Student: The target is a DUF393 domain-containing protein from a marine sediment metagenome: MRLTKFDETYIRANTKYFFGQKFITKEQCDSVMSWLKGKDDKEARILVVSWMRADAVWVEEMLPVAMRRFWYVAPLVFVGLKLIKRTLLKRVKELTSSSFKGVD

The starting nanobody, numbered sequentially along its chain, is: QVQLVETGGGLVQPGGSLKLSCAASGSTYTIDVMGWYRQAPGKQRELVATMDDYGLSVSEDSVKGRFTISRDNAKNTVYLQMNSLKPEDTAVYYCNAYLFRRPFSEYWGQGTQVTVSS

Backbone model:
């Protein structure tokens, strides 16, 4: 199974703009994307799924911190971060469903 | 900061079995993806098998049915049970780990030699 454009866009975007924090540099992101494209599709799927799941955990850990930092728009922060987490977990579910599970 | 230690390599006759272990130390988090790569003399390092912390795994076609990857998440340890070993399985086997916390981290063990020879 091939990575979708959403999966690639997610990995690239994850490095630049989330709360003004960078998780990896642009050069590291480009290296990770090249490395992922060099993997066979089953291995790439495991890596993307695990990355998205880890980010969903991190978003939940950051929620109280972000609401405190941006207290003046806290309801918007709450809704936005919960939506991001929900989107990530929905994609993880899609990538791990029985229709996408490999023979291993 | 995370350190990977492989054990279980050695010399074995064709048709024999070995079990490799790799323990990750220095992390307070469950390692997100752990796996095994191998490199035979004169060849590029290649994936053998990898597994995430939820048990989703993939193996190289040439080892399917013979090698089984498993994990103990409480110990941050990955295992590779290698059965029906062939001379072409001779290689240095490397443990690999990914931690997708902030920042992204990739770790490699120093490798353990597996030799299949009569």
């Amino acid at each position: 199974m091939r990575l979708t454009k959403f999966d690639e866009t997610y990995i690239r975007a994850n490095t630049k703009y989330f709360f003004g924090q960078k998780f990896i540099t642009k050069e590291q992101c480009d290296s990770v994307m090249s490395w992922l494209k060099g993997k066979d599709d089953k291995e790439a799927r495991i890596l993307v799924v695990s990355w998205m799941r880890a980010d969903a955990v991190w978003v939940e850990e950051m929620l109280p911190v972000a609401m405190r930092r941006f207290w003046y728009v806290a309801p918007l922060v709450f809704v936005g971060l919960k939506l991001i987490k929900r989107t990530l977990l929905k994609r993880v579910k899609e990538l791990t469903s029985s229709s996408f599970k490999g023979v291993d | 900061q995370v350190q990977l230690v492989e054990t279980g390599g050695g010399l074995v006759q064709p048709g024999g079995s070995l079990k490799l272990s790799c323990a990750a130390s220095g992390s307070t988090y469950t390692i997100d993806v752990m796996g095994w790569y191998r490199q035979a003399p004169g060849k590029q390092r290649e994936l053998v098998a990898t597994m995430d912390d939820y048990g989703l795994s993939v193996s190289e076609d040439s080892v399917k049915g013979r090698f089984t990857i498993s994990r103990d998440n409480a110990k941050n340890t990955v295992y590779l049970q290698m059965n029906s070993l062939k001379p072409e399985d001779t290689a240095v086997y490397y443990c690999n780990a990914y931690l997708f916390r902030r920042p992204f981290s990739e770790y490699w063990g120093q490798g353990t030699q597996v030799t299949v020879s009569s």

Tutor: All structures and effects here come from computation, not experiment.

Student: How would binding shift if the binder took on V33Y+R102L?

Tutor: It would likely weaken. Binder V33 in CDR1 rests against target I46 and L47, while R102 in CDR3 hydrogen-bonds to target N14, pairs with D55 and touches W58. Tyrosine may crowd the first site, and leucine cannot make the polar bonds at the second. No reliable pose emerges, so both explanations are tentative.

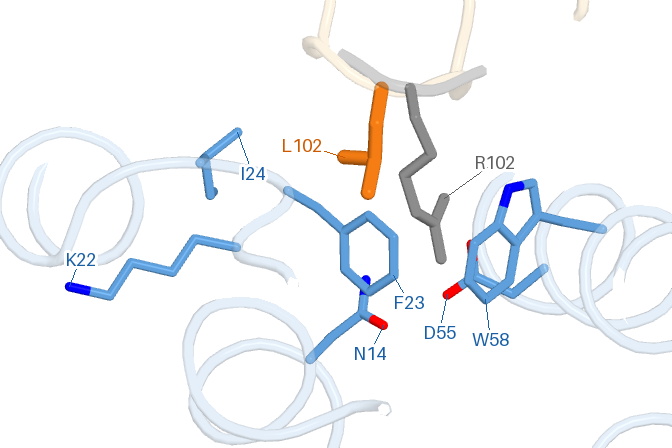
R102L on the parent's pose near target N14, D55 and W58, with the old side chain gray, the new one orange and target residues blue. The close-ups each come from a single predicted structure, whose polar contacts are dashed; the text goes by what most predictions agree on, which may be fewer bonds.

Student: Does R101K push affinity up or down?

Tutor: Neither direction, the prediction suggests. In CDR3, R101 forms a salt bridge with target E61. The shorter lysine keeps the charge but hardly reaches E61, so that bridge seems to matter little.

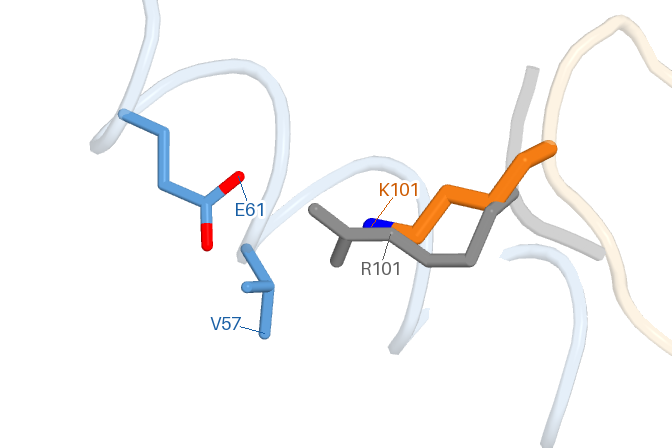
R101K beside target V57 and E61.

Student: Would D52V+R102M hurt the binder's grip?

Tutor: Yes, it is predicted to weaken binding greatly. Binder D52 in CDR2 forms a salt bridge with target R53, and R102 forms another with target D55. Both replacements are uncharged, which plausibly explains the loss, but without a dependable pose I cannot divide the blame.

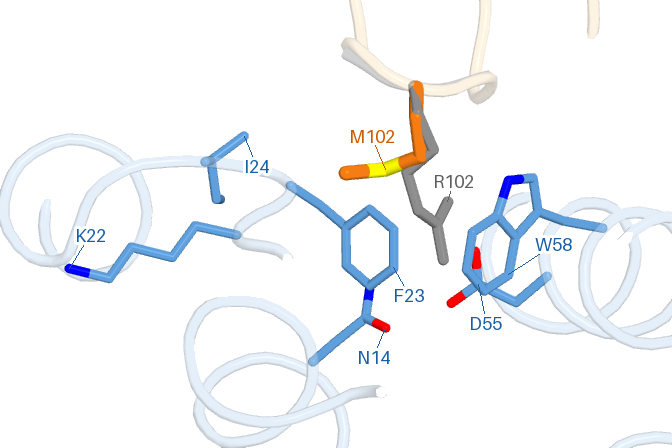
R102M laid onto the parent's pose near target N14, D55 and W58.

Student: Assume F100L+R101H were introduced. Is binding predicted to drop?

Tutor: Yes, it is predicted to drop. In CDR3, F100 lies against target L47, S50 and W51, and the smaller leucine loses L47. H101 trades target E61 for F18, A54 and a hydrogen bond to D55. Despite gains elsewhere, CDR1 loosens: D32 loses its backbone bond to target S50, and V33 leaves target I46.

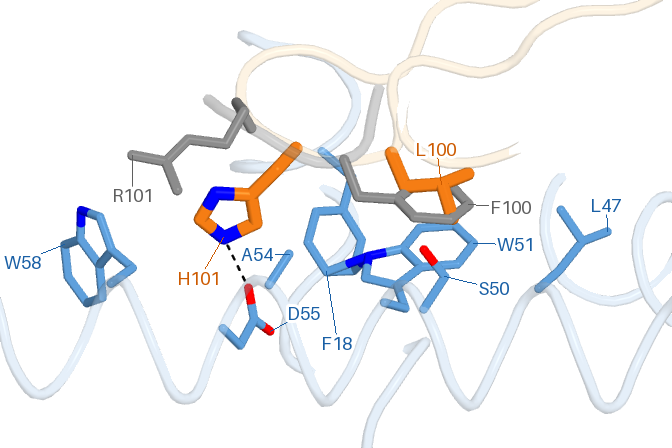
F100L+R101H among target F18, L47, S50, W51 and D55.

Student: Characterise the effect of L56F on binding.

Tutor: Neutral: predicted binding is about the same. This CDR2 side chain moves from target I46 to T96, and binder F104 exchanges target W51 for F18. One packing arrangement may simply substitute for another. The backbone bond from binder D32 to target S50 also goes, at little apparent cost.

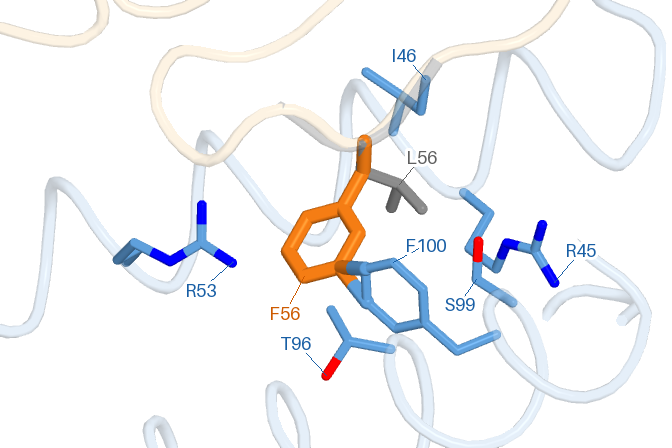
L56F near target I46 and T96.

Student: Is D32F+Y54E likely to strengthen binding?

Tutor: No, it probably weakens it. Binder D32 bonds through its backbone to target S50, whereas F32 just leans against S50 and W51. In CDR2, Y54 lies against target R53, but E54 only grazes R53 and V57. An opposite charge does not guarantee a salt bridge, and the lost ring may matter, though either mutation could be responsible.

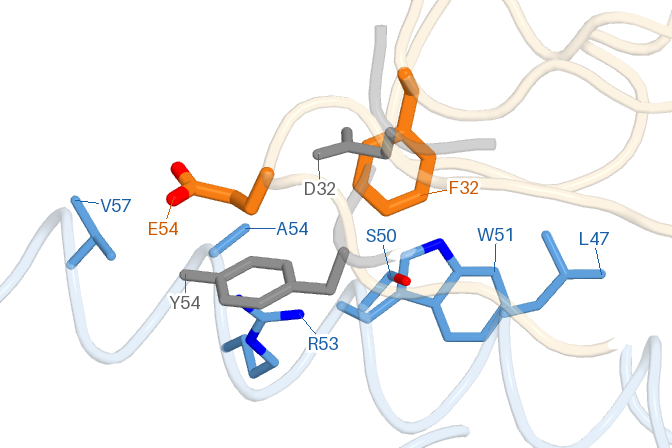
D32F+Y54E near target S50, W51, R53 and V57.

Student: What would happen to binding with F100E?

Tutor: It would probably strengthen. Glutamate gives up the ring's contacts with target L47, S50 and W51 and finds no steady partner. The pose shifts: binder D32 now uses its side chain to bond to target S50, framework Y37 settles against target E43, and binder L47 moves from E43 to target D40. The gain may come from this reseating. F100E joins the parent sequence.

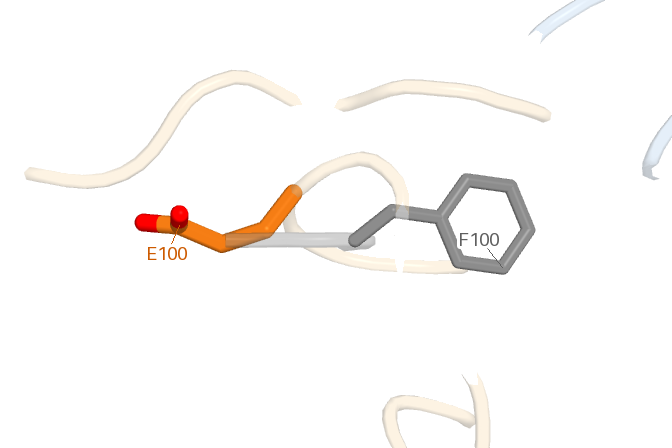
F100E with the old binder laid onto the new pose and no target residue close enough to draw.

Student: Does D32Q move affinity up or down?

Tutor: Sharply down, in the prediction. The longer, neutral glutamine still bonds to target S50 and also reaches its backbone. However, binder R101 loses its hydrogen bond to S50, and N96 loses its bond to target E43. A local gain seems to disturb the wider network.

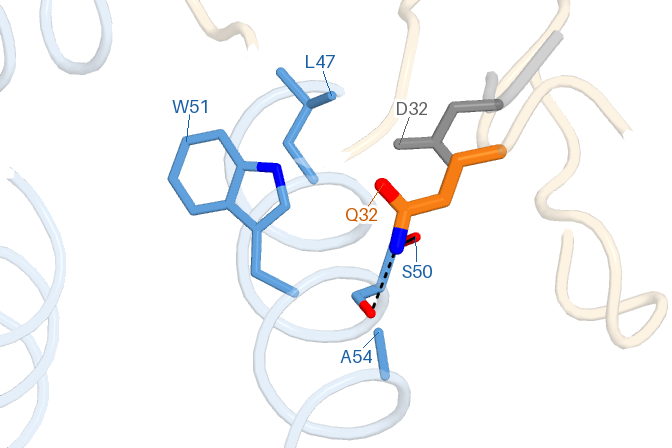
D32Q beside target S50 and W51.

Student: Would V58A hurt the grip?

Tutor: No, it is expected to improve it. In CDR2, V58 touches target K42, I46 and G102, while alanine keeps only K42. Fewer contacts do not explain a gain, though a smaller side chain might let the loop sit more comfortably. V58A is carried forward.

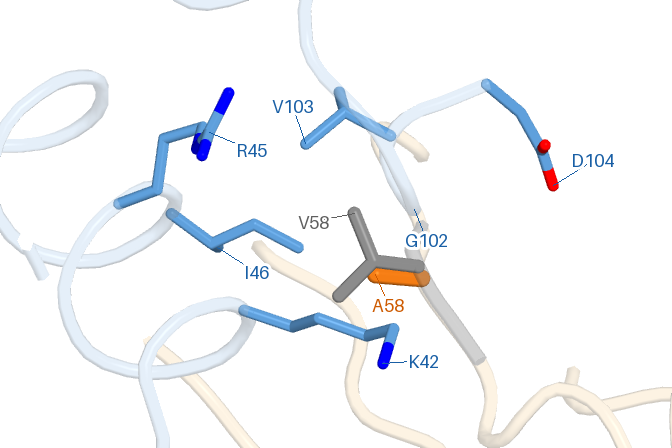
V58A near target K42, I46 and G102.

Student: Suppose S57I were introduced. Is binding predicted to fall?

Tutor: Yes, steeply. S57 in CDR2 only brushes target I46 and V103. Isoleucine lies against target D104 and makes a backbone-to-backbone hydrogen bond with it, and binder S59 and K64 also engage D104. Binder D52 leaves target I46, but these contacts hardly account for so large a loss.

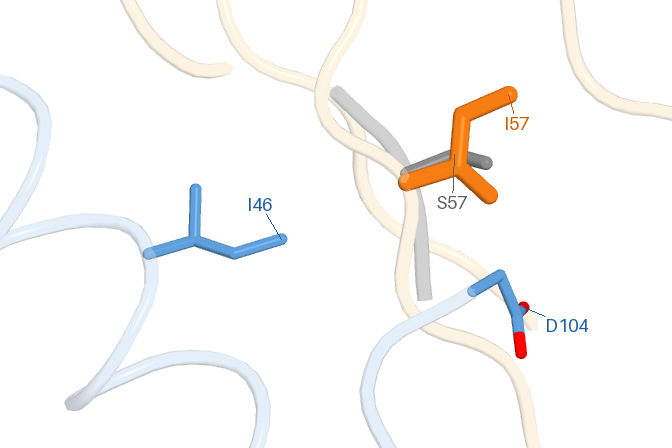
S57I near target I46 and D104.

Student: How would you characterise V33F+Y98D?

Tutor: Very unfavourable: predicted binding suffers badly, and no trustworthy pose remains. Y98 in CDR3 touches target W35 and L47 and hydrogen-bonds to K39 and E43. Aspartate would remove that ring and put a negative charge near E43. Phenylalanine may also be too large for V33's place against target I46 and L47. Either could do the damage.

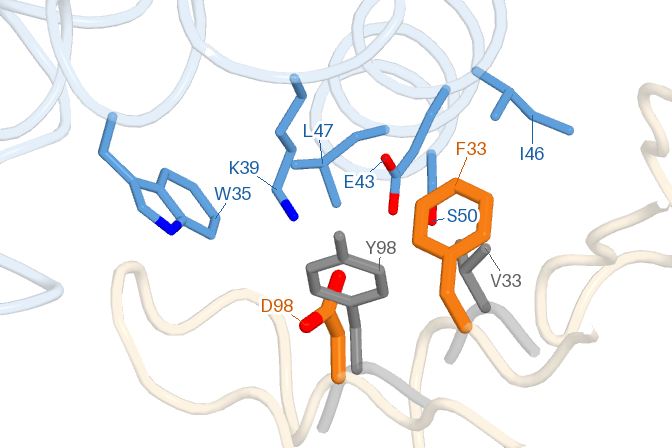
V33F+Y98D near target W35, K39, E43, I46 and L47.

Student: Is L56I likely to tighten binding?

Tutor: No, it is probably neutral. Binder L56 nestles against target I46, V49 and T96, while isoleucine only skims I46, R53 and T96. Binder A58 picks up I46 as D52 lets go of it. Together with L56F, this suggests that the position accepts various hydrophobic shapes.

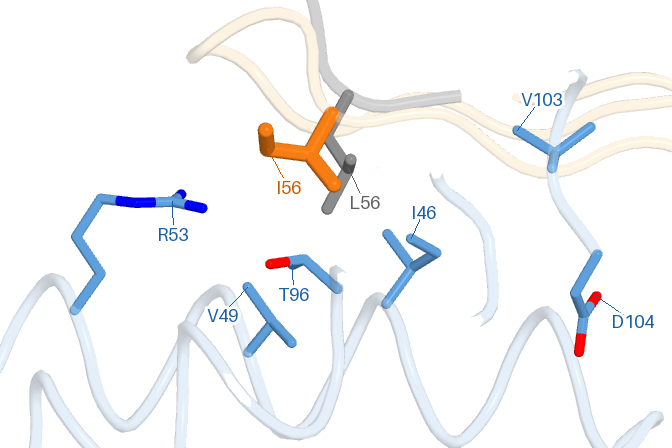
L56I among target I46, V49, R53 and T96.

Student: How would binding respond to A58I+R101Y?

Tutor: It would likely weaken a great deal, with no convincing pose. Binder A58 touches target K42, and R101 now hydrogen-bonds to target S50 and rests against A54. Isoleucine restores bulk where trimming helped, and tyrosine replaces a flexible cation with a rigid ring. Both are plausible causes.

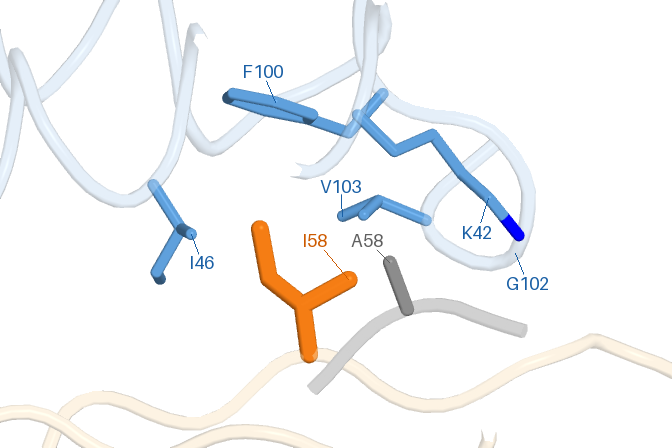
A58I near target K42, I46 and G102.

Student: I'd welcome your opinion on whether Y54W+S59P pushes affinity up or down.

Tutor: Down, by the prediction. In CDR2, W54 keeps tyrosine's contact with target R53 and adds V57. P59 makes a backbone hydrogen bond to target K42, which serine only grazed. Yet binder R101 loses its bond to target S50. That loss, or stiffening by proline, may outweigh the additions.

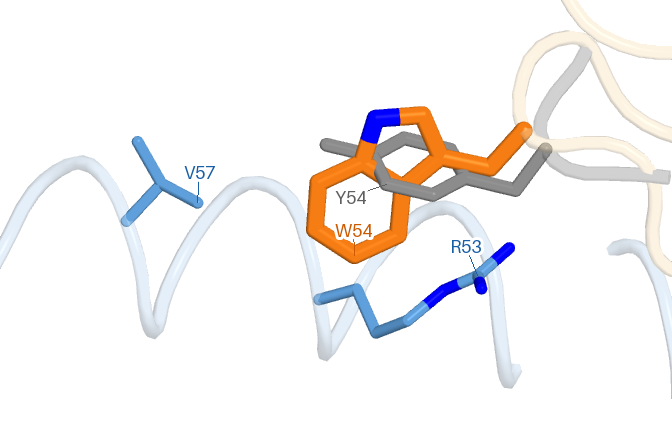
Y54W beside target R53 and V57.

Student: Would S57H+S105L loosen the binder's hold?

Tutor: No, it is predicted to improve it. H57 makes the backbone bond to target D104 that isoleucine made, but its polar ring also hydrogen-bonds to D104, which may suit an acidic partner better. Position 105 in CDR3 has no steady target contact before or after, yet its neighbours rearrange: R102 gains target F23, P103 trades W35 for T15, and F104 trades F19 and S31 for Q28. Neither mutation can take sole credit, and both enter the parent sequence.

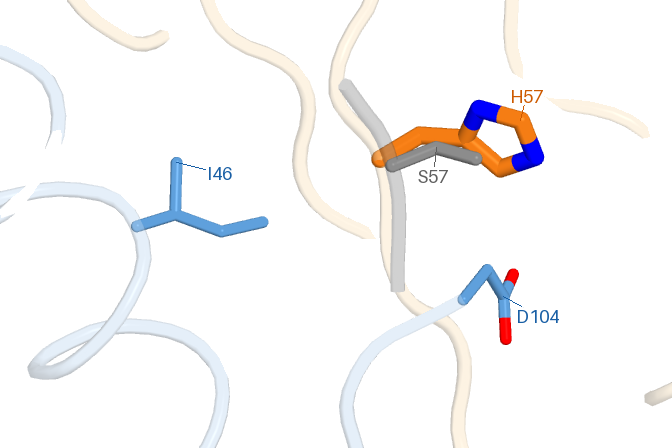
S57H near target I46 and D104.

Student: Assume R101K were introduced into this parent sequence. Is binding predicted to drop?

Tutor: No, it is predicted to stay level. Lysine keeps arginine's hydrogen bond to target S50 and its contact with A54, losing W51. Binder D32 gains a bond to S50, and P103 returns from target T15 to W35. Either long, positive side chain seems to serve, so the parent stays.

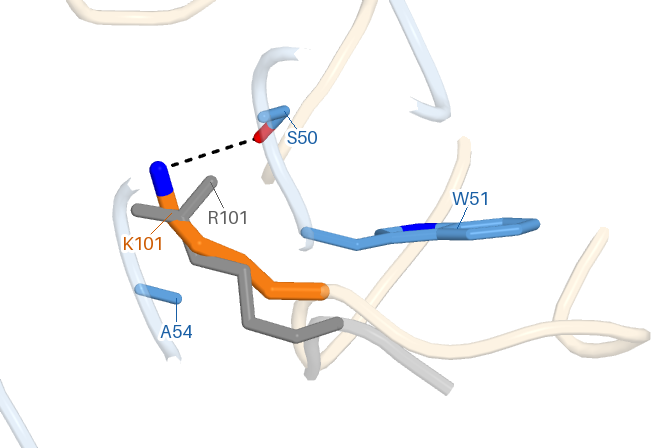
R101K beside target S50, W51 and A54.

Student: Which design comes out best overall?

Tutor: The one carrying S57H+V58A+F100E+S105L. It is predicted to bind far better than the start, with moderate confidence in the modelled interface.

Its sequence is: QVQLVETGGGLVQPGGSLKLSCAASGSTYTIDVMGWYRQAPGKQRELVATMDDYGLHASEDSVKGRFTISRDNAKNTVYLQMNSLKPEDTAVYYCNAYLERRPFLEYWGQGTQVTVSS

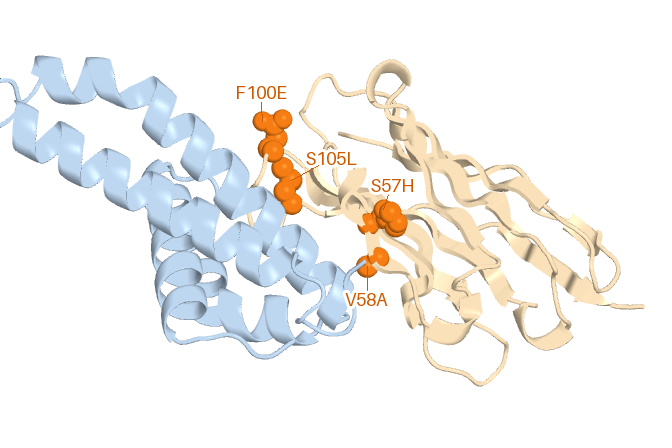
The final complex, with the target pale blue, the binder pale orange and the side chains that differ from the start as orange spheres.

Student: What does this target want from a binder?

Tutor: The predictions favor hydrophobic cover for its helical face, bordered by polar partners. Binder V33, L56 and Y98 cover target I46, L47, V49 and W35, while R102, P103 and F104 spread over F18, F23, W51 and V32. Binder Y37, N96 and Y98 hydrogen-bond to target E43. The acidic binder residues D52, D61 and E106 meet target R53, K42 and K39 respectively, with Y54 also against R53. Several of these roles rest on the modelled structure alone.

On the binder, the predictions favor aspartate over glutamine at 32, small alanine at 58, and glutamate over phenylalanine at 100. Histidine at 57, facing target D104, does well alongside leucine at 105. Position 56 tolerates other hydrophobic residues, and 101 accepts arginine or lysine.

They argue against isoleucine at 57 and against changes that cost binder R101 its bond to target S50. Aromatics at 33, uncharged replacements at 52 or 102, and replacing Y54 or Y98 also look risky, though these appear only in paired mutations. Extra contacts alone are a poor guide to predicted binding here.